Q: The target is the PTS system glucose-specific EIIA component from Buchnera aphidicola.

Target sequence: MNIKKQCILSPITGIVQNIYNIKNTVISQKKIIIHSNKKIIVSPCNGKIKNYSSKKIEFLIQSEYGAKILIKNKLFKKKHQKYTVVSMNKEFVSTCTGKILFVIHNANSNNEPIHILTTIKITCKKEISDPKKKLYKTQAGLTILAYI

Starting minibinder: MKKVFKKAEVQEPRKEGNEYVVDIIFYLEINGKEKKFRLTLRNSGKDIISKARELAEMVEAMRNADADIKEVLDAVEEYVEARLISGKLEEVK

Predicted structure:
């Protein structure tokens, strides 16, 4: 059994806001935007970590099957809220699906969540297949966003 | 009242029936007095052992970043739910 499609899983638990598909003769791209109030951001697939930045809260995974998955996170918070980004990994290290890459915690210890807008951009020379179920809610490391 | 998170320790895994069980002990100091809480993680899959270690690593990293205990416990709950693991938290006397 060596016929494999790679699952690209959601890096964050949240609600899908937008899905965009861009296709030309050379490259397929899929962009998914997820809104969340959760803390944990995980690796969407097996691969190598690139452009890992706690300041930007972003990373690129070069997957084992030829895809590039760019994850960018934008935080929306009130003026008095402060946060800390905890980096659980390092650039140029291999990662596996579901491994924690960032944890975001509220530095003021209040009950107001920090909102995160997560953008997932999948780029591949191969076709990017949609999951069978319509994407609405996601669970970090469980919900399939795409097959490659 | 001053609550200080001290550390998390993953205990030796064990098998109970058809489940793998891993305890993680959280050490706190409340007003100078040590308190311990045990998180018991259960799953049929053996991969719960590596997941418990990852969870403990997350907790330690948050501690090193001066996260308060509420933020740590919220992240623990989020992790357990996202991994579909059965988890029970209780105070150790």
């Amino acid at each position: 059994m060596n016929i494999k499609k790679q699952c690209i899983l959601s890096p964050i638990t949240g609600i899908v806001q937008n899905i965009y598909n861009i296709k030309n003769t050379v490259i397929s791209q899929k962009k998914i935007i997820i809104h969340s109030n959760k803390k944990i951001i995980v690796s969407p697939c097996n691969g190598k970590i690139k452009n890992y930045s706690s300041k930007k809260i972003e990373f690129l995974i070069q997957s084992e099957y030829g895809a590039k998955i760019l994850i960018k996170n934008k935080l929306f918070k009130k003026k008095h809220q402060k946060y800390t980004v905890v980096s659980m990994n390092k650039e140029f290290v291999s990662t596996c699906t579901g491994k924690i890459l960032f944890v975001i915690h509220n530095a003021n210890s209040n009950n107001e969540p920090i909102h995160i807008l997560t953008t997932i951009k999948i780029t591949c020379k191969k076709e990017i297949s949609d999951p069978k179920k319509k994407l609405y809610k996601t669970q970090a490391g469980l919900t399939i966003l795409a097959y490659i | 009242m001053k609550k200080v998170f001290k550390k998390a320790e993953v205990q030796e895994p064990r098998k109970e029936g058809n489940e793998y069980v891993v305890d993680i002990i959280f050490y706190l100091e409340i007003n100078g007095k040590e308190k311990k809480f045990r998180l018991t993680l259960r799953n049929s899959g053996k991969d719960i052992i590596s997941k418990a270690r990852e969870l403990a690593e997350m907790v330690e990293a948050m501690r090193n970043a001066d996260a308060d205990i509420k933020e740590v416990l919220d992240a623990v709950e989020e992790y357990v739910e996202a991994r579909l693991i059965s988890g029970k938290l209780e105070e150790v006397k």

A: All structures and effects here are computed, by comparing predicted interfaces, and none is measured.

Q: Round 1 edits the binder with Met58Gly + Glu71Asp + Glu78Pro + Arg83Gln. Met58 rests against target Ile40, Met88, Ile100 and Val103, and Glu71 forms a salt bridge with target Lys39. Glu78 hydrogen-bonds to the target backbone at Lys39 and Ile40, and Arg83 at Gly98. What happens?

A: The modelled interaction gets much weaker, with no reliable placement of the binder. Glycine removes a hydrophobic side chain and proline disrupts helices, so either could contribute.

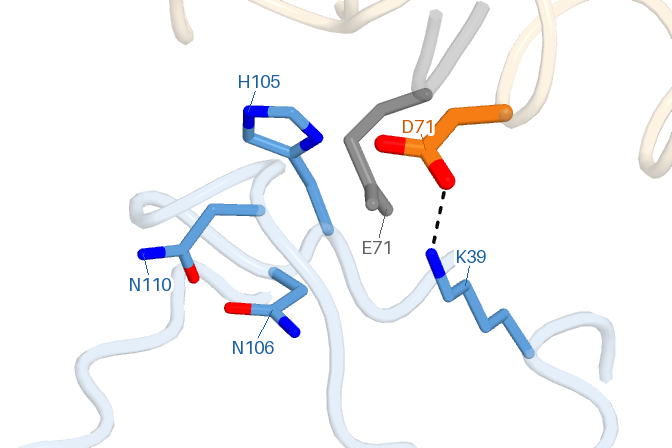
Glu71Asp near target Lys39, His105 and Asn106, with the old side chain gray, the new one orange and target residues blue. The close-ups each come from a single predicted structure, whose polar contacts are dashed; the discussion ignores those that don't recur across predictions.

Q: Round 2 is Met58Glu + Glu71Ile + Ala82Thr + Arg83Ile. Positions 58, 71 and 83 start from the same contacts, while Ala82 grazes target Ala140 and Leu142.

A: This greatly weakens the modelled interaction and leaves the pose uncertain. Glu58 would bring charge into a hydrophobic patch, and Ile71 cannot form a salt bridge.

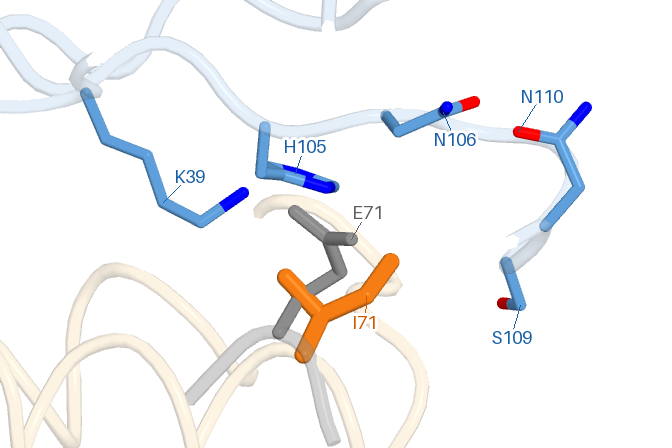
Glu71Ile overlaid on the earlier pose, near target Lys39, His105 and Asn106.

Q: Round 3 tries Asp74Gln + Tyr79Thr + Leu84Val. Asp74 brushes target Lys39, Tyr79 lies against target Ile40 and Ile100, and Leu84, in a loop, meets target Leu142.

A: A much weaker modelled interaction results, without a dependable pose. Threonine may be too short to cover the isoleucines as the tyrosine ring does.

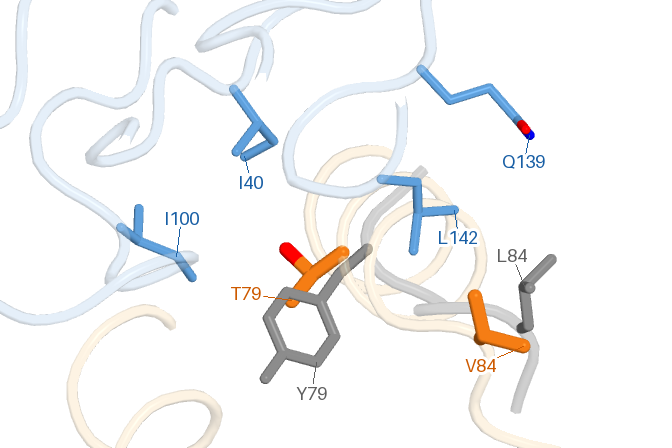
Tyr79Thr and Leu84Val with target Ile40, Ile100 and Leu142.

Q: What about Glu78Asn + Arg83Trp in round 4? Both sit on the binder's second helix and hydrogen-bond to the target backbone.

A: The modelled interaction is far weaker, and the docking is unresolved. Asparagine lacks glutamate's reach and its charge beside target Lys38 and Lys39, though bulky tryptophan could also interfere.

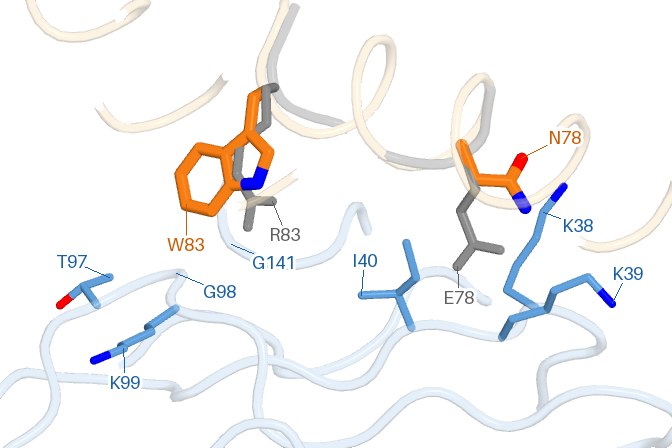
Glu78Asn and Arg83Trp overlaid on the earlier pose, near target Lys39, Ile40 and Gly98.

Q: Round 5 combines Glu57Arg + Asp68Asn + Glu78Lys + Arg83Ala. Glu57 skims target Met88, Asp68 hydrogen-bonds to target Ser109, and Glu78 and Arg83 hold their backbone bonds.

A: The modelled interaction weakens sharply, with no convincing arrangement. Lys78 would face the target's lysines with a like charge and cannot accept hydrogen bonds through its side chain, which is one plausible cause.

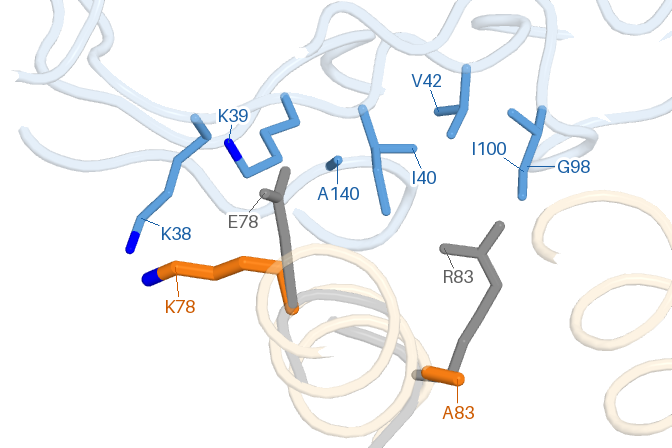
Glu78Lys and Arg83Ala overlaid on the earlier pose, near target Lys38, Lys39 and Gly98.

Q: Round 6 makes Asp47Gln + Glu54Asn + Ala65Lys on the first helix. Asp47 has no lasting target contact, Glu54 hydrogen-bonds to the backbone of target Ile100, and Ala65 just reaches target Thr84, Val86 and His105.

A: These make the modelled interaction much weaker and the placement doubtful. Lysine might crowd the space around position 65, but the contacts do not single out a cause.

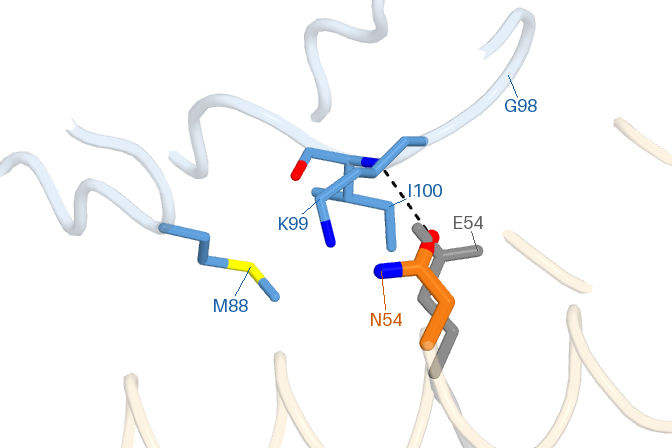
Glu54Asn beside target Lys99 and Ile100.

Q: Round 7 brings Glu57Trp + Glu71Leu + Glu78Phe + Ala82Tyr. Glu57 and Ala82 make only glancing contacts, while Glu71 and Glu78 both engage target Lys39.

A: The modelled interaction becomes far weaker, and no pose can be trusted. Hydrophobic bulk probably cannot replace Glu78's backbone hydrogen bonds, and the new rings may not fit.

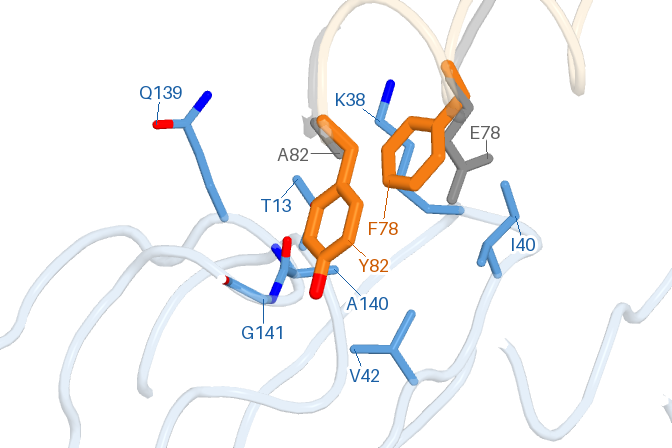
Glu78Phe and Ala82Tyr overlaid on the earlier pose, near target Lys38, Ile40 and Ala140.

Q: Round 8 is Glu54Ser + Asp66Gly + Ala67Ile + Arg83Met. Glu54 and Arg83 bond to the target backbone at Ile100 and Gly98. In the loop between the helices, Asp66 grazes target His105 and Ala67 leans on it.

A: The modelled interaction gets stronger, and this becomes the current lead. Ser54 keeps the Ile100 backbone bond and adds contact with target Lys99. Gly66 sits clear of the target, Ile67 meets His105, and Met83 trades the Gly98 bond for contact with target Gly141.

Elsewhere, binder Ala61 gains contact with target Met88, binder Met62 shifts from target His105 to Val86, and binder Glu78 gains a salt bridge with target Lys39. Binder Asp68 lets go of target Ser109. Nonpolar side chains at 67 and 83 may seat the helices better, although no edit can be credited alone.

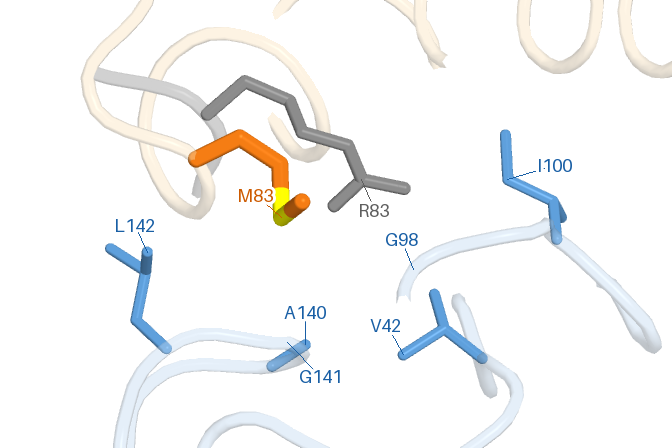
Arg83Met among target Gly98, Ala140, Gly141 and Leu142.

Q: Round 9 applies Ala75Arg + Met83Leu to that lead. Ala75 lightly contacts target Lys39 and Ile40, and Met83 lies against target Gly141.

A: Compared with the current lead, the modelled interaction is much weaker, with no settled pose. Arginine may be too large and too positive beside Lys39, or branched leucine may fit less well than flexible methionine.

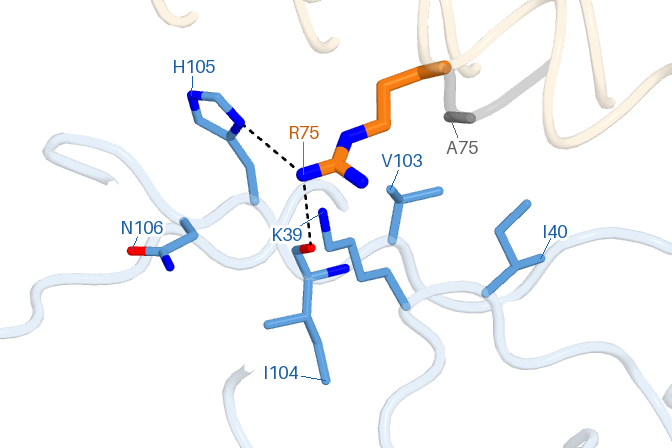
Ala75Arg near target Lys39, Ile40 and Val103.

Q: Round 10 tries Ser54Arg + Ile67Met + Glu78Tyr + Tyr79Met. Ser54, Ile67 and Glu78 have the contacts just described. In the current lead, Tyr79 covers target Ile40, Val42 and Ile100 and hydrogen-bonds to the backbone of target Gly98.

A: The modelled interaction weakens greatly, and the binder's position is unclear. Tyr78 gives up the charge that pairs with Lys39, and Met79 has neither ring nor hydroxyl, so both are likely costs.

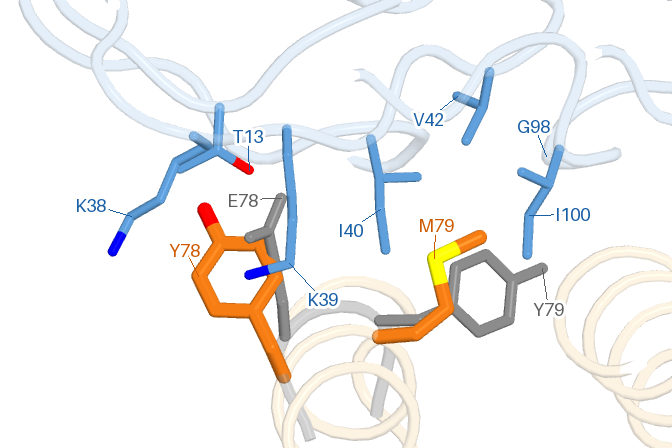
Glu78Tyr and Tyr79Met overlaid on the earlier pose, near target Lys39, Ile40, Val42 and Ile100.

Q: In round 11, the edits are Glu57Tyr + Ala65Leu. Glu57 only brushes target Met88 and Lys99, and Ala65 does the same with target Val86.

A: The pair leaves the modelled interaction far weaker, without a credible pose. Such light contacts explain little, though losing an acid near Lys99 or crowding Val86 could matter.

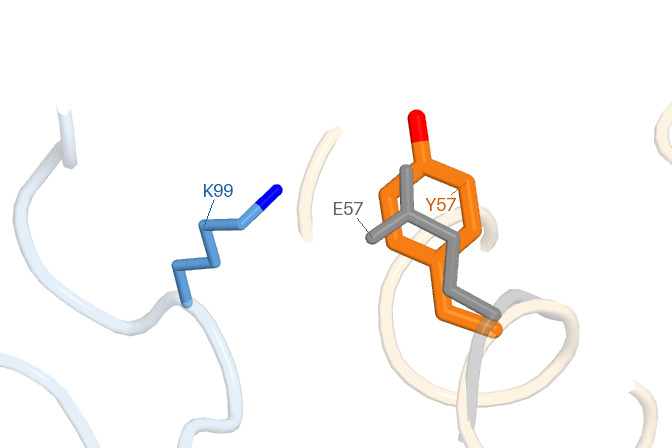
Glu57Tyr overlaid on the earlier pose, beside target Lys99.

Q: Round 12 makes Ala65Gly + Asp74Glu + Ala82Asp. Ala65 skims target Val86, Asp74 skims target Lys39, and Ala82 lies at the edge of target Thr13, Gln139, Ala140 and Leu142.

A: The modelled interaction gets much weaker, with the docking undetermined. Asp82 would put a charge in an uncharged neighbourhood, and glycine may loosen the first helix.

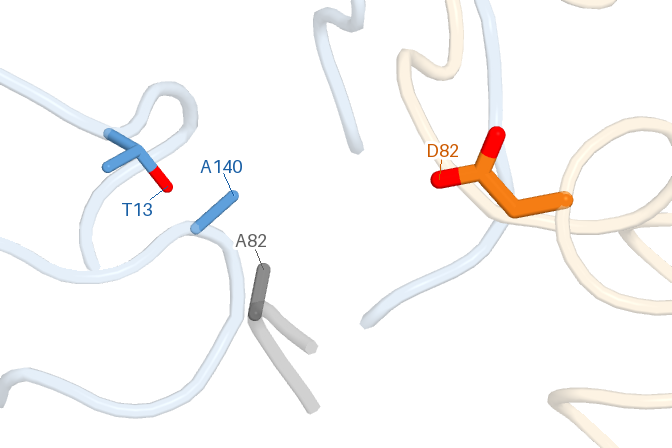
Ala82Asp overlaid on the earlier pose, near target Thr13 and Ala140.

Q: Round 13 is Glu78Arg + Tyr79Glu + Leu84Arg. Glu78 pairs with target Lys39, Tyr79 covers the patch around target Ile40, and Leu84 touches target Leu142.

A: A large weakening of the modelled interaction follows, and no pose stands out. The new charges at 78 and 79 look mismatched, one positive beside lysines and one negative against hydrocarbon.

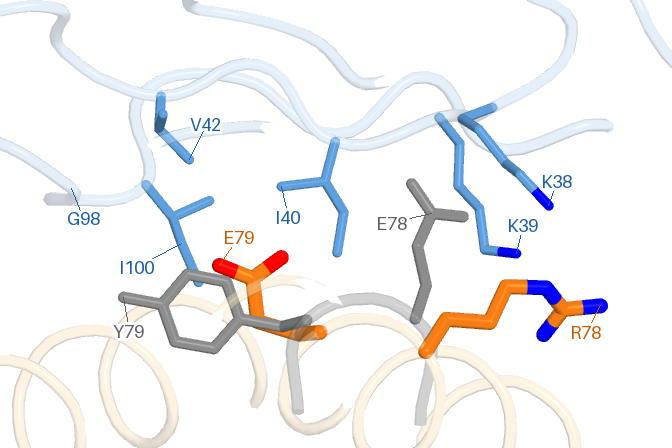
Tyr79Glu and Glu78Arg overlaid on the earlier pose, near target Lys39, Ile40 and Ile100.

Q: How does Met58Gln + Glu71His + Met83Gln fare in round 14? Met58 sits among target Ile40, Met88, Ile100 and Val103, Glu71 now just rests against target His105, and Met83 meets target Gly141.

A: The modelled interaction is much weaker, and the placement unreliable. Glutamine is close to methionine in size, so polarity at 58 or 83 may be the trouble, though His71 cannot be excluded.

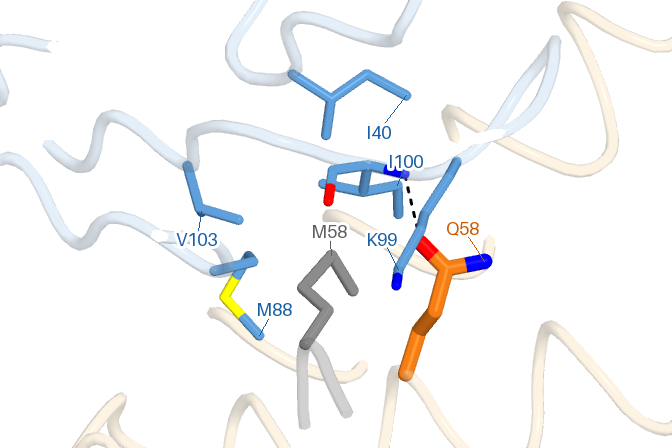
Met58Gln among target Ile40, Met88, Ile100 and Val103.

Q: Round 15 combines Met58Asp + Glu71Phe + Asp74Gln + Tyr79Arg. Met58 and Tyr79 share target Ile40 and Ile100, Glu71 touches target His105, and Asp74 grazes target Lys39.

A: It makes the modelled interaction far weaker, with no trustworthy pose. Burying charges at 58 and 79 would probably cost them their surrounding water for little return.

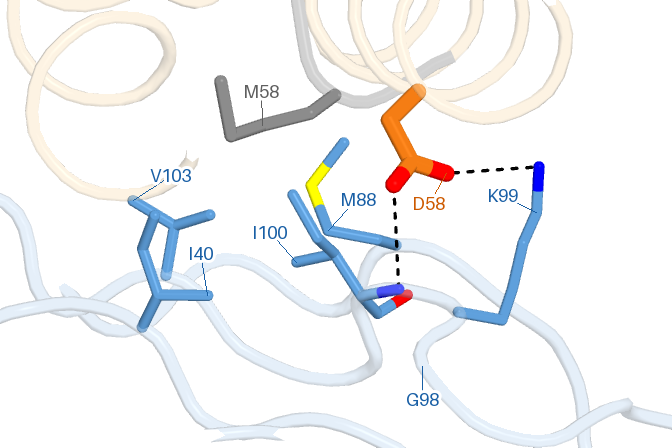
Met58Asp among target Ile40, Met88, Ile100 and Val103.

Q: Round 16 is Phe26Leu + Glu71Asp + Leu84Lys. Phe26, on a binder strand, makes no lasting target contact. Glu71 lies against target His105, and Leu84 against target Leu142.

A: The modelled interaction strengthens, making this the current lead. Asp71 still meets His105, Lys84 still meets Leu142, perhaps through its hydrocarbon stem, and Leu26 stays off the interface. These unchanged contacts do not explain the gain. Glu71Asp also appeared in round 1, which suggests that its companions caused that loss.

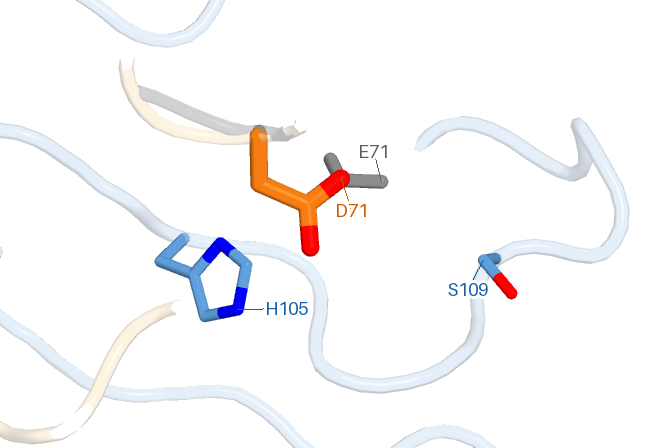
Glu71Asp beside target His105 and Ser109.

Q: Round 17 tries Phe37Lys + Ala56His, on a binder strand and the first helix. Neither original residue has a persistent target contact.

A: The modelled interaction gets stronger, and both edits join the current lead. Neither new side chain engages the target, but binder Glu57 gains a salt bridge with target Lys90. The effect may be indirect, through a small shift of the first helix.

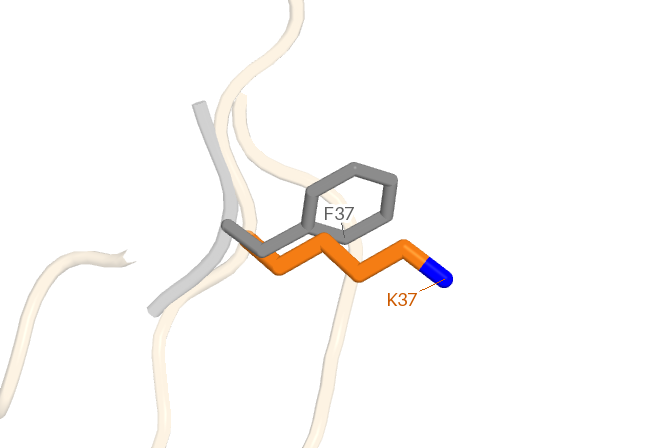
Phe37Lys, with no target residue close enough to be drawn.

Q: Which design is best overall?

A: The one from round 17, which also carries the edits of rounds 8 and 16. Its modelled interaction is far stronger than the starting design's, and its interface is confidently predicted.

Final sequence: MKKVFKKAEVQEPRKEGNEYVVDIILYLEINGKEKKKRLTLRNSGKDIISKARSLHEMVEAMRNAGIDIKDVLDAVEEYVEAMKISGKLEEVK

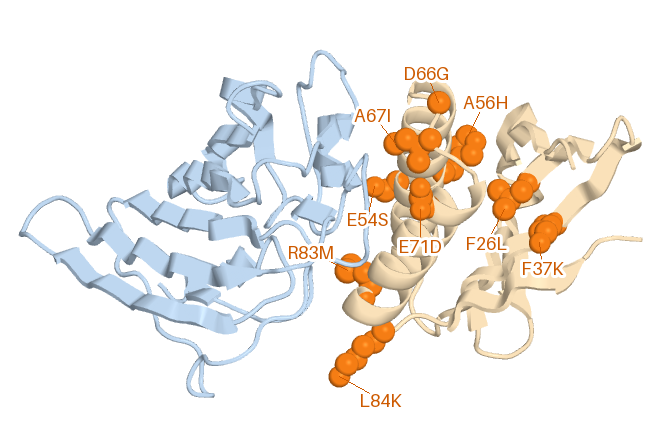
The whole final complex, with the target pale blue, the binder pale orange and side chains that differ from the start as orange spheres.

Q: What does this target want from a binder?

A: The predictions favor a hydrophobic centre: binder Met58, Ala61 and Met62 across target Val86, Met88, Ile100 and Val103, and binder Tyr79 over target Ile40, Val42 and Ile100, with a hydrogen bond to the Gly98 backbone.

Around it, they favor acids facing the target's lysines. Binder Glu78 pairs with Lys39 and bonds to the nearby backbone, while binder Glu57 pairs with Lys90 and Lys99. Small, polar binder Ser54 bonds to the target's Ile100 backbone. At the edges, binder Ile67 and Asp71 meet target His105, and the long, flexible binder Met83 and Lys84 reach target Gly141 and Leu142.

They disfavor polar or charged residues at binder position 58, replacing Glu57, Glu78 or Tyr79, and enlarging the alanines at 65, 75 and 82. Each such change came with other edits, so these cautions rest on patterns across rounds.